Editing an antibody Fv against a PASTA domain-containing protein

The starting design was an antibody Fv set against a PASTA domain-containing protein from Pseudonocardiaceae. All structures were predicted, and every effect on binding was judged from those models rather than measured.

Target sequence: MEQPDMVEVPNLVGLTVPIARGLGHDAGLVVTGPDLDGPALGALTWPGTWVVTAQNPPGGRRLRRADVVRIEFEKFREHGGA

Starting design: VH: EVQLLESGGGLVQPGGSLRLSCAASGFTFSSYLMNWVRQAPGKGLEWVSSIEASGGTTYYADSLKGRFTISRDNSKNTLYLQMNSLRAEDTAVYYCARKDDFGLDIWGQGTLVTVSS VL: QSVLTQPPSASGTPGQRVTISCTGTSSDNLLLDDLSWYQQLPGTAPKLLIYGAIFRPSGVPNRFSGSKSGTSASLAISGLRSEDFADYYCGTPDVKEEKLVFGGGTRLEIK

Computed backbone of the complex, before any changes:
Amino acid sequence: MEQPDMVEVPNLVGLTVPIARGLGHDAGLVVTGPDLDGPALGALTWPGTWVVTAQNPPGGRRLRRADVVRIEFEKFREHGGA
Amino acid sequence: EVQLLESGGGLVQPGGSLRLSCAASGFTFSSYLMNWVRQAPGKGLEWVSSIEASGGTTYYADSLKGRFTISRDNSKNTLYLQMNSLRAEDTAVYYCARKDDFGLDIWGQGTLVTVSS
Amino acid sequence: QSVLTQPPSASGTPGQRVTISCTGTSSDNLLLDDLSWYQQLPGTAPKLLIYGAIFRPSGVPNRFSGSKSGTSASLAISGLRSEDFADYYCGTPDVKEEKLVFGGGTRLEIK
């Protein structure tokens, strides 16, 4: 029988959350915060700019379409010298 | 299906008050940051206010400071905008809008507020 | 406070390509990563077309595309159709203030 559709997990660490979410969506995956039952990413990543600090599973792994990639993120602060 | 339905608009005199409501259905309302955006006749979109999913933190456009209060009742899936000390320049269609992971993805059809003598 | 500047109007011929710009006052490219484009047909509520400056939500035709460079973002519409006659707004969080900001809007006229 045919295998389910498999997709490669993109590398999301270091990207802003909107970009990471868009890349995951385009790959056929669900990008979510660390708590699947928690608020949507848009509720957790405003105001300000938020950057992905970790992901599970890591980039390069293969998952089925619609599988979940959990991300951790933190608010980017423009604080070089400030 | 996901829907937002605004109500509470109408004609009011300057200095008056109105409370707008936005009923949400088809999604877990308490998981989303919610917004009010207004549009004066013939003009562009103007952000009014936002409220975090829990209701704990609110944000307002500077021009509205002190006159409008956003709130939500997550047990009733309802967003509110209390508008006090209304002025002619507050005349607009008021939209409620959901922020998902990427922008304001769901908008209501709006409710018209007219402030006129 | 950030300001988003759009041309007040744009025009194009059916079947052709048009672009609409949205330019911020900040040189910080992170401002544009959370930029969205909205279409507003006459007499209707706005509809999300593009998020994250470059991504389409499900259900938006691929003739709509977004791009960014420097402090500018662009919405491109290829294969222009009569139903694309609408107002288009960009919007983004202000990275230094706790606000959302919209551009002034662009009215697209089909010649």

Numbering runs sequentially along each chain. Binder residues are labelled heavy or light, and all others are the target's.

The Fv sat across a target helix and a neighbouring stretch rich in loops. On the helix, heavy Asp101 formed a salt bridge with Arg21, heavy Phe102 lay against that arginine, and light Phe55 covered Ile19, Gly22, Leu23 and Asp26. Target Trp46 was surrounded by heavy Leu33, Ser50, Tyr59 and Lys99 and light Pro93 and Leu100. Heavy Ser31 made a backbone-to-backbone hydrogen bond with Ala40, and light Asp33 hydrogen-bonded to Thr16.

The first mutant had isoleucine in place of both heavy Ser50 and light Asp34, threonine in place of light Tyr51 and alanine in place of light Pro93. It looked like a far worse binder in the prediction, with no dependable placement on the target. The original side chains had touched Trp46 and the helix at Pro18 and Gly22. Both patches were edited at once, so no single cause could be identified.

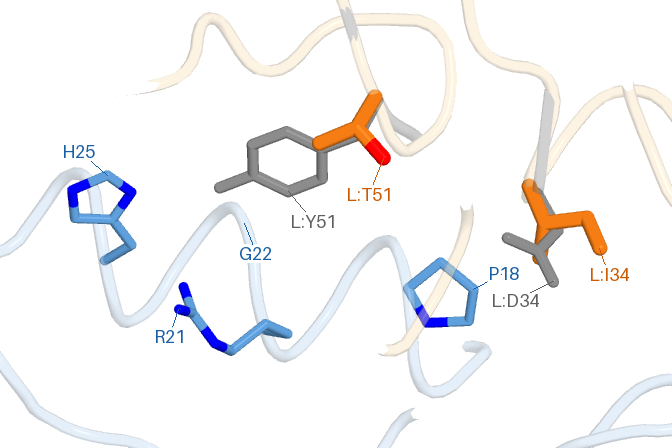
Light Tyr51 to threonine and Asp34 to isoleucine, overlaid on the earlier pose near Pro18 and Gly22, with old side chains gray, new ones orange and target residues blue. The close-ups each come from a single predicted structure, whose polar contacts are dashed; a bond that most other predictions lack is treated as absent in the text.

The next mutant carried phenylalanine in place of heavy Tyr59, methionine in place of heavy Phe102, valine in place of light Tyr51 and threonine in place of light Ser58. It was predicted to bind worse. Heavy Phe59 still met Trp46 and Pro47, heavy Met102 touched Pro18 as well as Arg21, and light Lys96 picked up Glu78. However, light Val51 lost the tyrosine's contact with Gly22, and light Thr58 lost a faint one with His25. Valine may have been too short to reach the helix, though it was not tested alone.

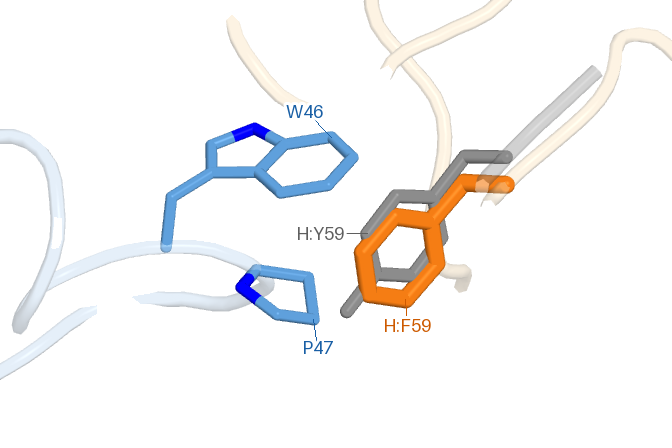
Heavy Tyr59 to phenylalanine, beside target Trp46 and Pro47.

Tyrosine in place of light Phe55, together with tryptophan in place of light Pro93, sharply reduced predicted binding. The model could not settle on a pose. One edit added a hydroxyl to the ring lying on the helix, and the other put a bulky ring next to Trp46. Either could have crowded the interface.

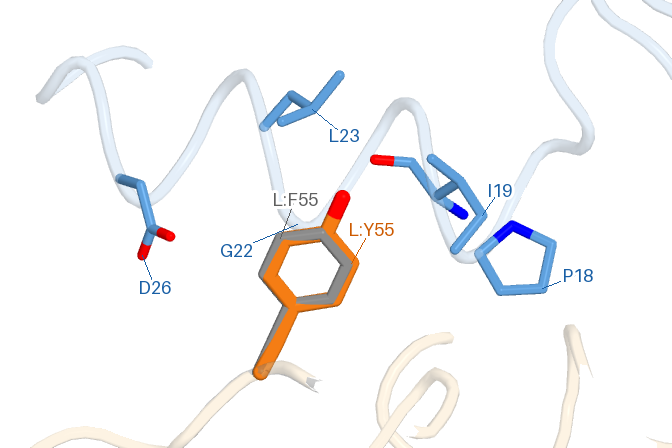
Light Phe55 to tyrosine, overlaid on the earlier pose near Ile19, Gly22, Leu23 and Asp26.

Another mutant combined glutamine in place of heavy Leu33 with glycine in place of light Leu30, proline in place of light Asp33 and glutamate in place of light Tyr51. The computed verdict was much worse binding, and the pose was uncertain. Polar groups had replaced side chains resting on Ala43, Trp46 and Gly22. Glycine also removed the leucine that met Thr49 and Phe76, while proline could not reproduce the aspartate's hydrogen bond to Thr16.

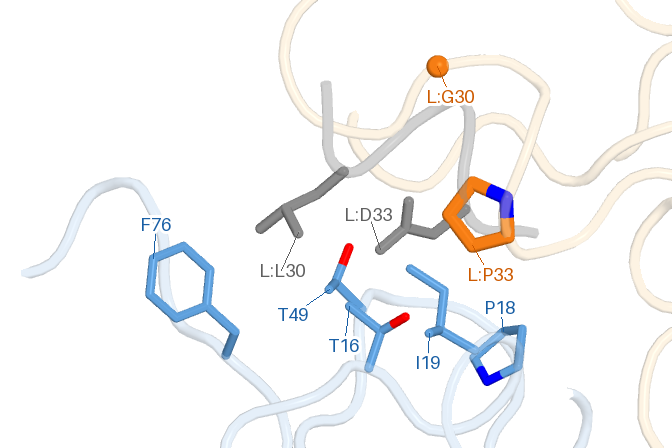
Light Asp33 to proline and Leu30 to glycine, with target Thr16, Ile19, Thr49 and Phe76.

With phenylalanine in place of heavy Leu33 as its only edit, the next mutant looked like a worse binder in the model. The ring touched Ala43 and Trp46 just as leucine had, so the contacts did not explain the drop. A large, rigid side chain may fit this spot less comfortably.

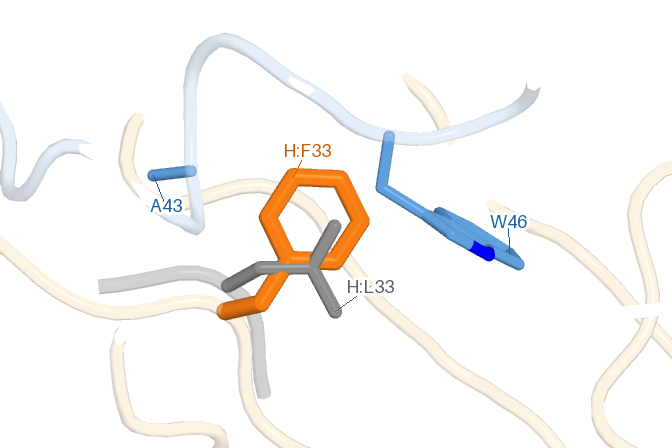
Heavy Leu33 to phenylalanine, beside target Ala43 and Trp46.

The mutant with asparagine in place of heavy Ser31 was predicted to bind better, and it became the working design. Asparagine kept the main-chain bond to Ala40, added hydrogen bonds to the backbone of Asp37 and Gly38, and rested against Gly38 and Pro39. Its amide probably reached exposed loop backbone that serine was too short to use. Heavy Phe102 also gained contacts with Val17, Pro18 and Leu41.

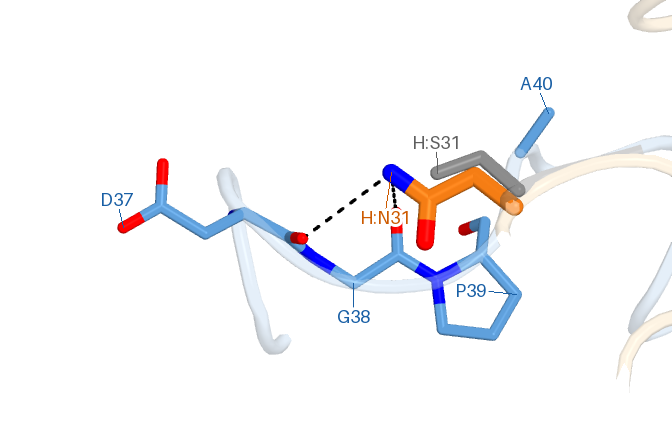
Heavy Ser31 to asparagine, along the target loop from Asp37 to Ala40.

On that background came tryptophan in place of heavy Ser50, arginine in place of heavy Asp101, glycine in place of light Asp33 and threonine in place of light Tyr51. Together they greatly reduced modelled binding and left no reliable pose. Heavy Asp101 had paired with Arg21 and bonded to the backbone of Leu41 and Gly42, so arginine there would face a like charge. The light edits removed side chains that hydrogen-bonded to Thr16 and Arg21, and the tryptophan added bulk by Trp46. Any of these could have contributed.

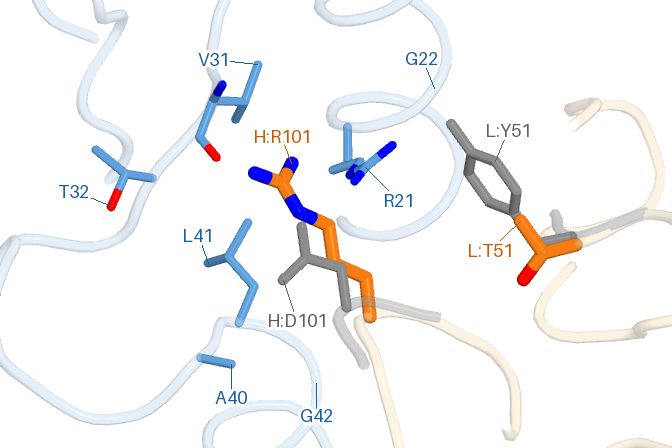
Heavy Asp101 to arginine and light Tyr51 to threonine, overlaid on the earlier pose near Arg21, Gly22, Leu41 and Gly42.

The following mutant had tyrosine in place of both heavy Ser50 and light Pro93, asparagine in place of heavy Lys99 and threonine in place of heavy Asp101. The predicted verdict was far weaker binding. Heavy Thr101 still touched Arg21 but lost the salt bridge and the bonds to Leu41 and Gly42. Both tyrosines met Trp46, and light Tyr93 also reached Pro47 and Gly48. Yet heavy Asn99 only grazed Trp46, heavy Tyr59 left it, heavy Phe102 left Leu41 and light Asp34 left Pro18. The added aromatic contact apparently could not offset these losses.

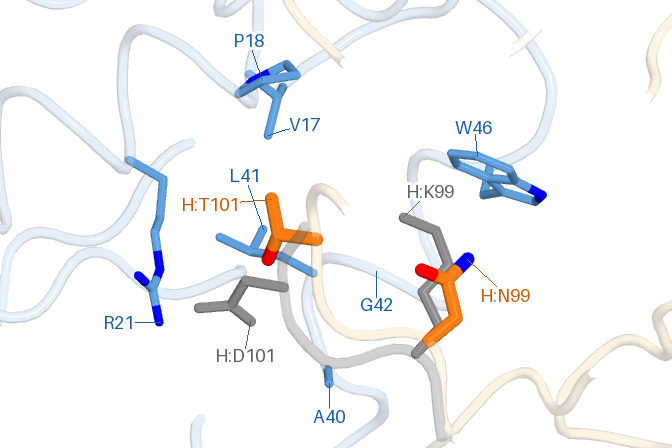
Heavy Asp101 to threonine and Lys99 to asparagine, with target Arg21, Leu41, Gly42 and Trp46.

Arginine in place of heavy Asn31 looked neither better nor worse than the working design in the prediction, and was not kept. It retained hydrogen bonds to the backbone of Gly38 and Ala40, while giving up the bond to Asp37 and the snug contact with Gly38 and Pro39. This suggested that reaching the loop backbone with a hydrogen-bond donor mattered more than the side chain's exact shape.

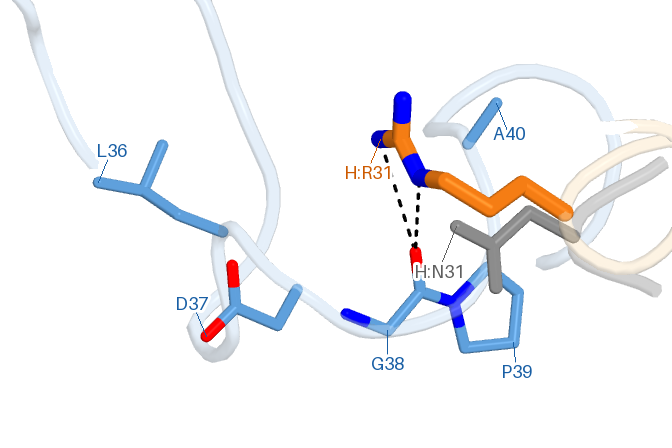
Heavy Asn31 to arginine, beside target Asp37, Gly38, Pro39 and Ala40.

A mutant with tyrosine in place of light Asp34 was expected to bind about equally, and was set aside. The ring kept the contact with Pro18, reached Thr49 and hydrogen-bonded to the backbone of target Trp50. Heavy Lys99 also gained a bond to the Gly42 backbone. The contacts did not reveal why these additions brought no gain.

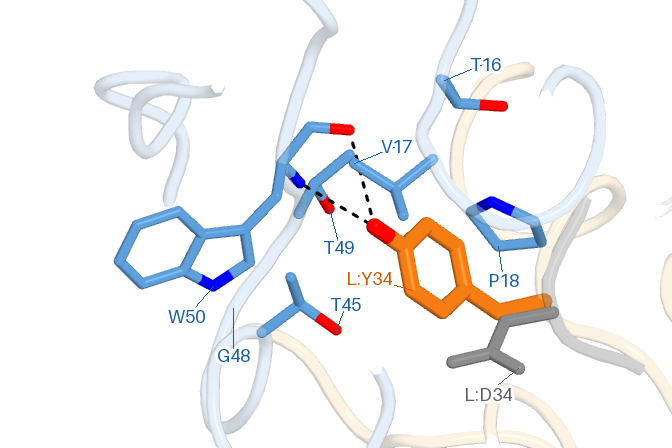
Light Asp34 to tyrosine, with target Pro18, Thr49 and Trp50.

Arginine in place of heavy Asn31 was then combined with valine in place of light Leu30 and methionine in place of both light Phe55 and light Glu98. This set cut predicted binding severely, and the Fv could not be placed with confidence. Since the arginine had been tolerated alone, suspicion fell on the light edits. They altered the ring on the helix and the side chains touching Thr49, Phe76 and Pro47.

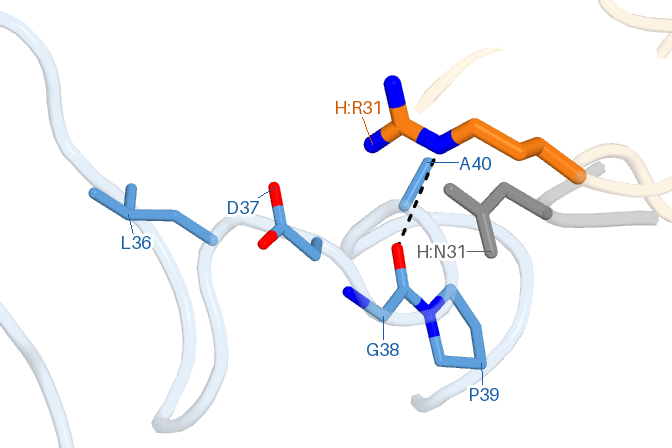
Heavy Asn31 to arginine, near the target loop from Leu36 to Ala40.

For valine in place of heavy Leu33, the computed verdict was steady binding, and leucine was retained. Valine still touched Ala43 and Trp46. Taken with the phenylalanine result, this suggested that a modest aliphatic side chain was sufficient here.

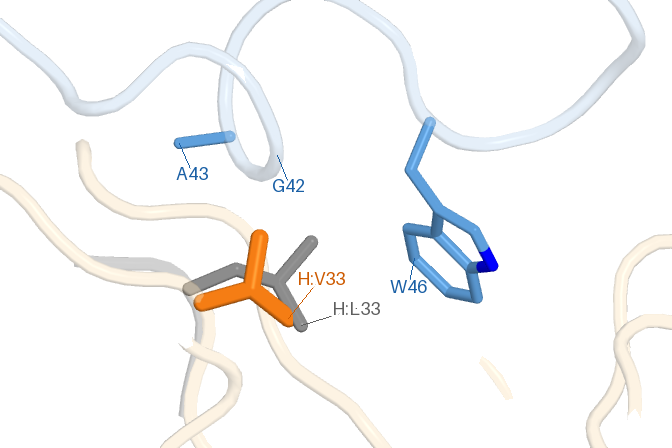
Heavy Leu33 to valine, beside target Ala43 and Trp46.

The mutant with histidine in place of light Pro93 and arginine in place of light Lys99 looked like a better binder in the model, and became the working design. Light His93 stayed against Trp46 and added a hydrogen bond to the Gly48 backbone, which proline could not donate. Light Arg99 only brushed Trp46, as lysine had. The histidine's compact, polar ring was the likelier contributor, although the edits were never separated.

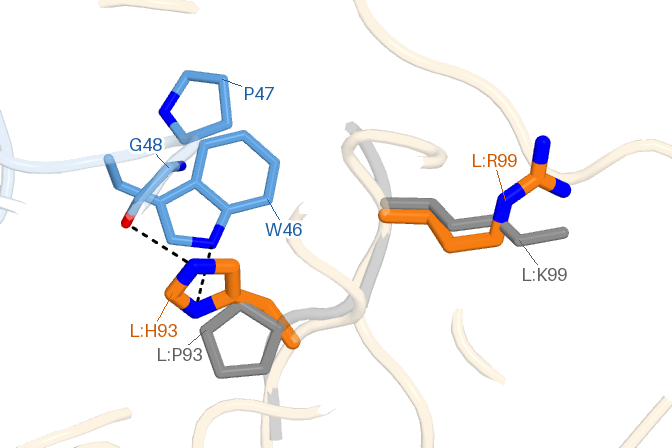
Light Pro93 to histidine and Lys99 to arginine, with target Trp46, Pro47 and Gly48.

Next came valine in place of heavy Tyr59, arginine in place of heavy Gly103, serine in place of light Phe55 and lysine in place of light Arg56. This mutant was predicted to bind far worse and had no trustworthy pose. It gave up one ring against Trp46 and Pro47 and another on the helix. Heavy Gly103 had made no consistent contact and light Arg56 had only skimmed His25, so the missing rings were plausible causes, though inserting a long arginine could also have disturbed the binder's loop.

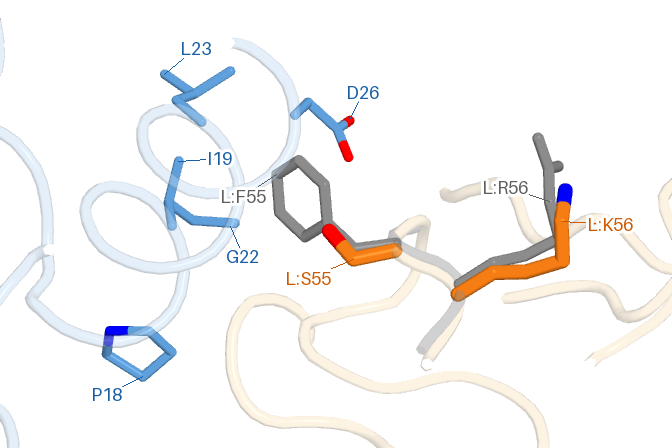
Light Phe55 to serine and Arg56 to lysine, overlaid on the earlier pose near Ile19, Gly22, Leu23 and Asp26.

Another mutant had glutamine in place of heavy Lys99, isoleucine in place of heavy Phe102, leucine in place of light Asp34 and tryptophan in place of light Tyr51. These edits boosted predicted binding and were all carried into the working design. The first three kept their respective contacts with Trp46, Arg21 and Pro18. Light Trp51, a framework residue, spread over Pro18, Arg21, Gly22 and His25 and hydrogen-bonded to the Pro18 backbone. Its broad ring probably suited the flat patch that Gly22 leaves on the helix.

Elsewhere, heavy Asp100 gained a salt bridge with Arg21 and a bond to the Gly42 backbone, and heavy Asp101 reached Val17 while losing its bond to Leu41. Heavy Ser50 came away from Trp46, and heavy Tyr59 from Pro47. The gain could not be assigned to any one edit.

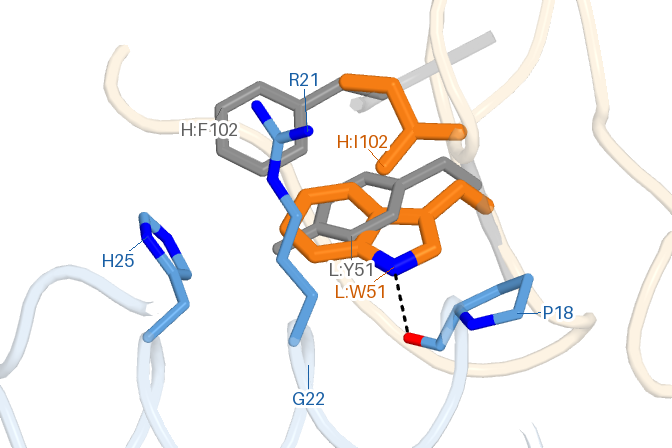
Light Tyr51 to tryptophan and heavy Phe102 to isoleucine, with target Pro18, Arg21, Gly22 and His25.

Valine in place of heavy Tyr32, proline in place of heavy Leu33, glycine in place of heavy Asp101 and tryptophan in place of light Leu30 were tried together. The modelled verdict was much poorer binding. Heavy Gly101 lost the Arg21 salt bridge, heavy Val32 made only slight contact with Ala40, and heavy Asn31 lost its bonds to Asp37 and Gly38, perhaps because its edited neighbours reshaped the loop. Light Trp30 gained Thr16, Thr49 and Phe76, heavy Pro33 touched Ala43 as well as Trp46, and heavy Ser50 and Tyr59 recovered their lost contacts. Again, extra surface contact did not appear to make up for missing polar bonds.

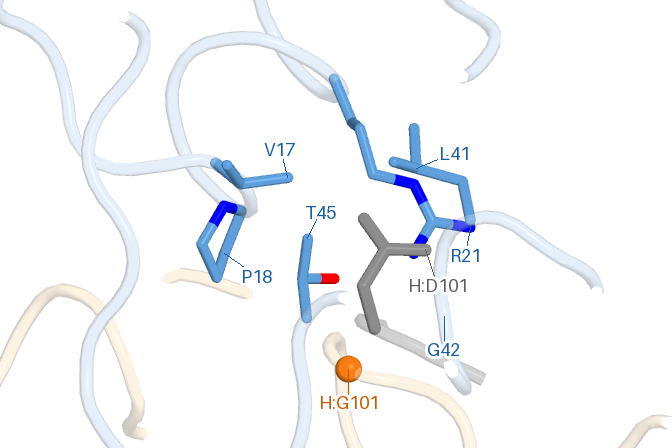
Heavy Asp101 to glycine, near target Val17, Arg21 and Leu41.

A further mutant carried histidine in place of heavy Asn31, methionine in place of heavy Ala53, tyrosine in place of heavy Asp100 and leucine in place of light Trp51. It looked like a far worse binder in the prediction, which gave no firm pose. The edits replaced the amide on the Asp37 loop, an acid paired with Arg21 and the broad ring on the helix, and added bulk near Ala43. Their effects could not be disentangled.

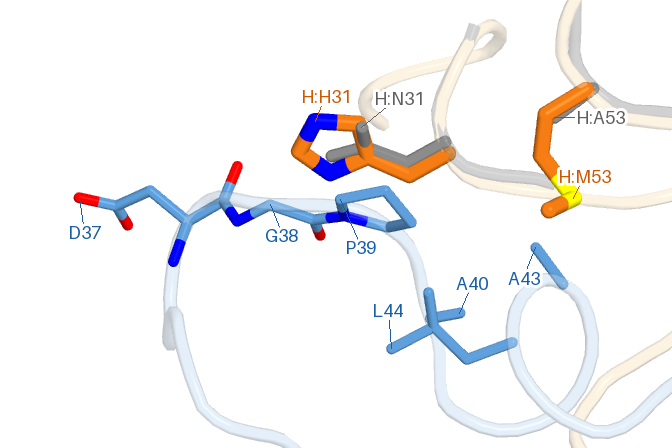
Heavy Asn31 to histidine and Ala53 to methionine, overlaid on the earlier pose near Asp37, Gly38, Ala40 and Ala43.

The mutant with glutamate in place of heavy Asp101 and glycine in place of light Phe55 was expected to bind far worse, and its placement was unreliable. Glutamate preserved the charge facing Arg21 but lengthened the side chain, while glycine removed the ring covering Ile19 and Leu23. With both changed, it remained unknown whether glutamate alone would be tolerated.

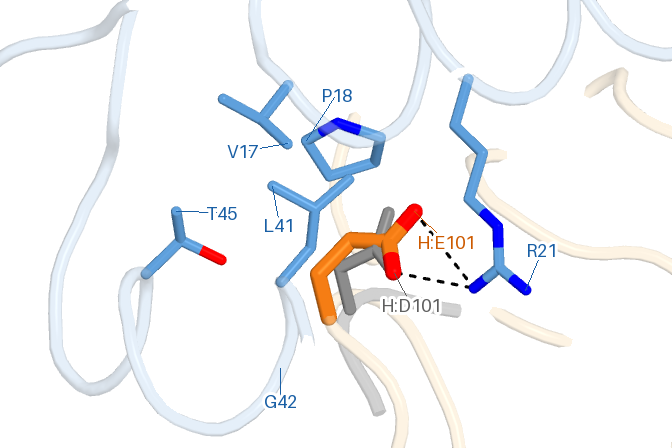
Heavy Asp101 to glutamate, near target Val17, Arg21 and Leu41.

The best design overall carried heavy Asn31, Gln99 and Ile102 and light Leu34, Trp51, His93 and Arg99. It was predicted to bind far better than the start, with a confidently modelled interface.

Final design: VH: EVQLLESGGGLVQPGGSLRLSCAASGFTFSNYLMNWVRQAPGKGLEWVSSIEASGGTTYYADSLKGRFTISRDNSKNTLYLQMNSLRAEDTAVYYCARQDDIGLDIWGQGTLVTVSS VL: QSVLTQPPSASGTPGQRVTISCTGTSSDNLLLDLLSWYQQLPGTAPKLLIWGAIFRPSGVPNRFSGSKSGTSASLAISGLRSEDFADYYCGTHDVKEERLVFGGGTRLEIK

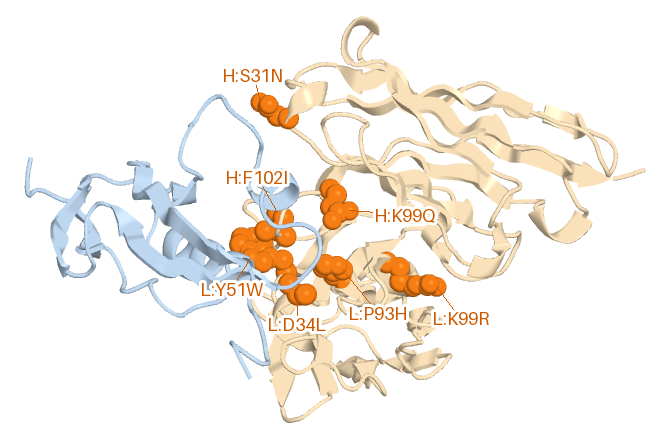
The whole final complex, with the target pale blue, the binder pale orange and side chains that differ from the start as orange spheres.

On the target helix, the predictions favored acids at heavy 100 and 101 facing Arg21, and broad rings over the surface around Gly22: tryptophan at light 51 and phenylalanine at light 55. Hydrophobic side chains at heavy 102 and light 34 rested on Arg21 and Pro18, while light Asp33 bonded to Thr16. Every mutant that replaced heavy Asp101 or light Phe55, or shrank light 51, fared worse, though always alongside other edits.

Along the target loops, the predictions favored hydrogen-bond donors able to reach backbone. Asparagine at heavy 31 was the only gain traced to a single edit, and arginine did about as well. Histidine at light 93, beside Trp46 and Gly48, was part of another gain. Trp46 itself was suited by leucine or valine at heavy 33, with heavy Tyr59, heavy Gln99 and light Leu100 around it. The models argued against phenylalanine at heavy 33 and, less directly, against large rings at heavy 50 or light 93 and against trading the Arg21 salt bridges for more surface contact.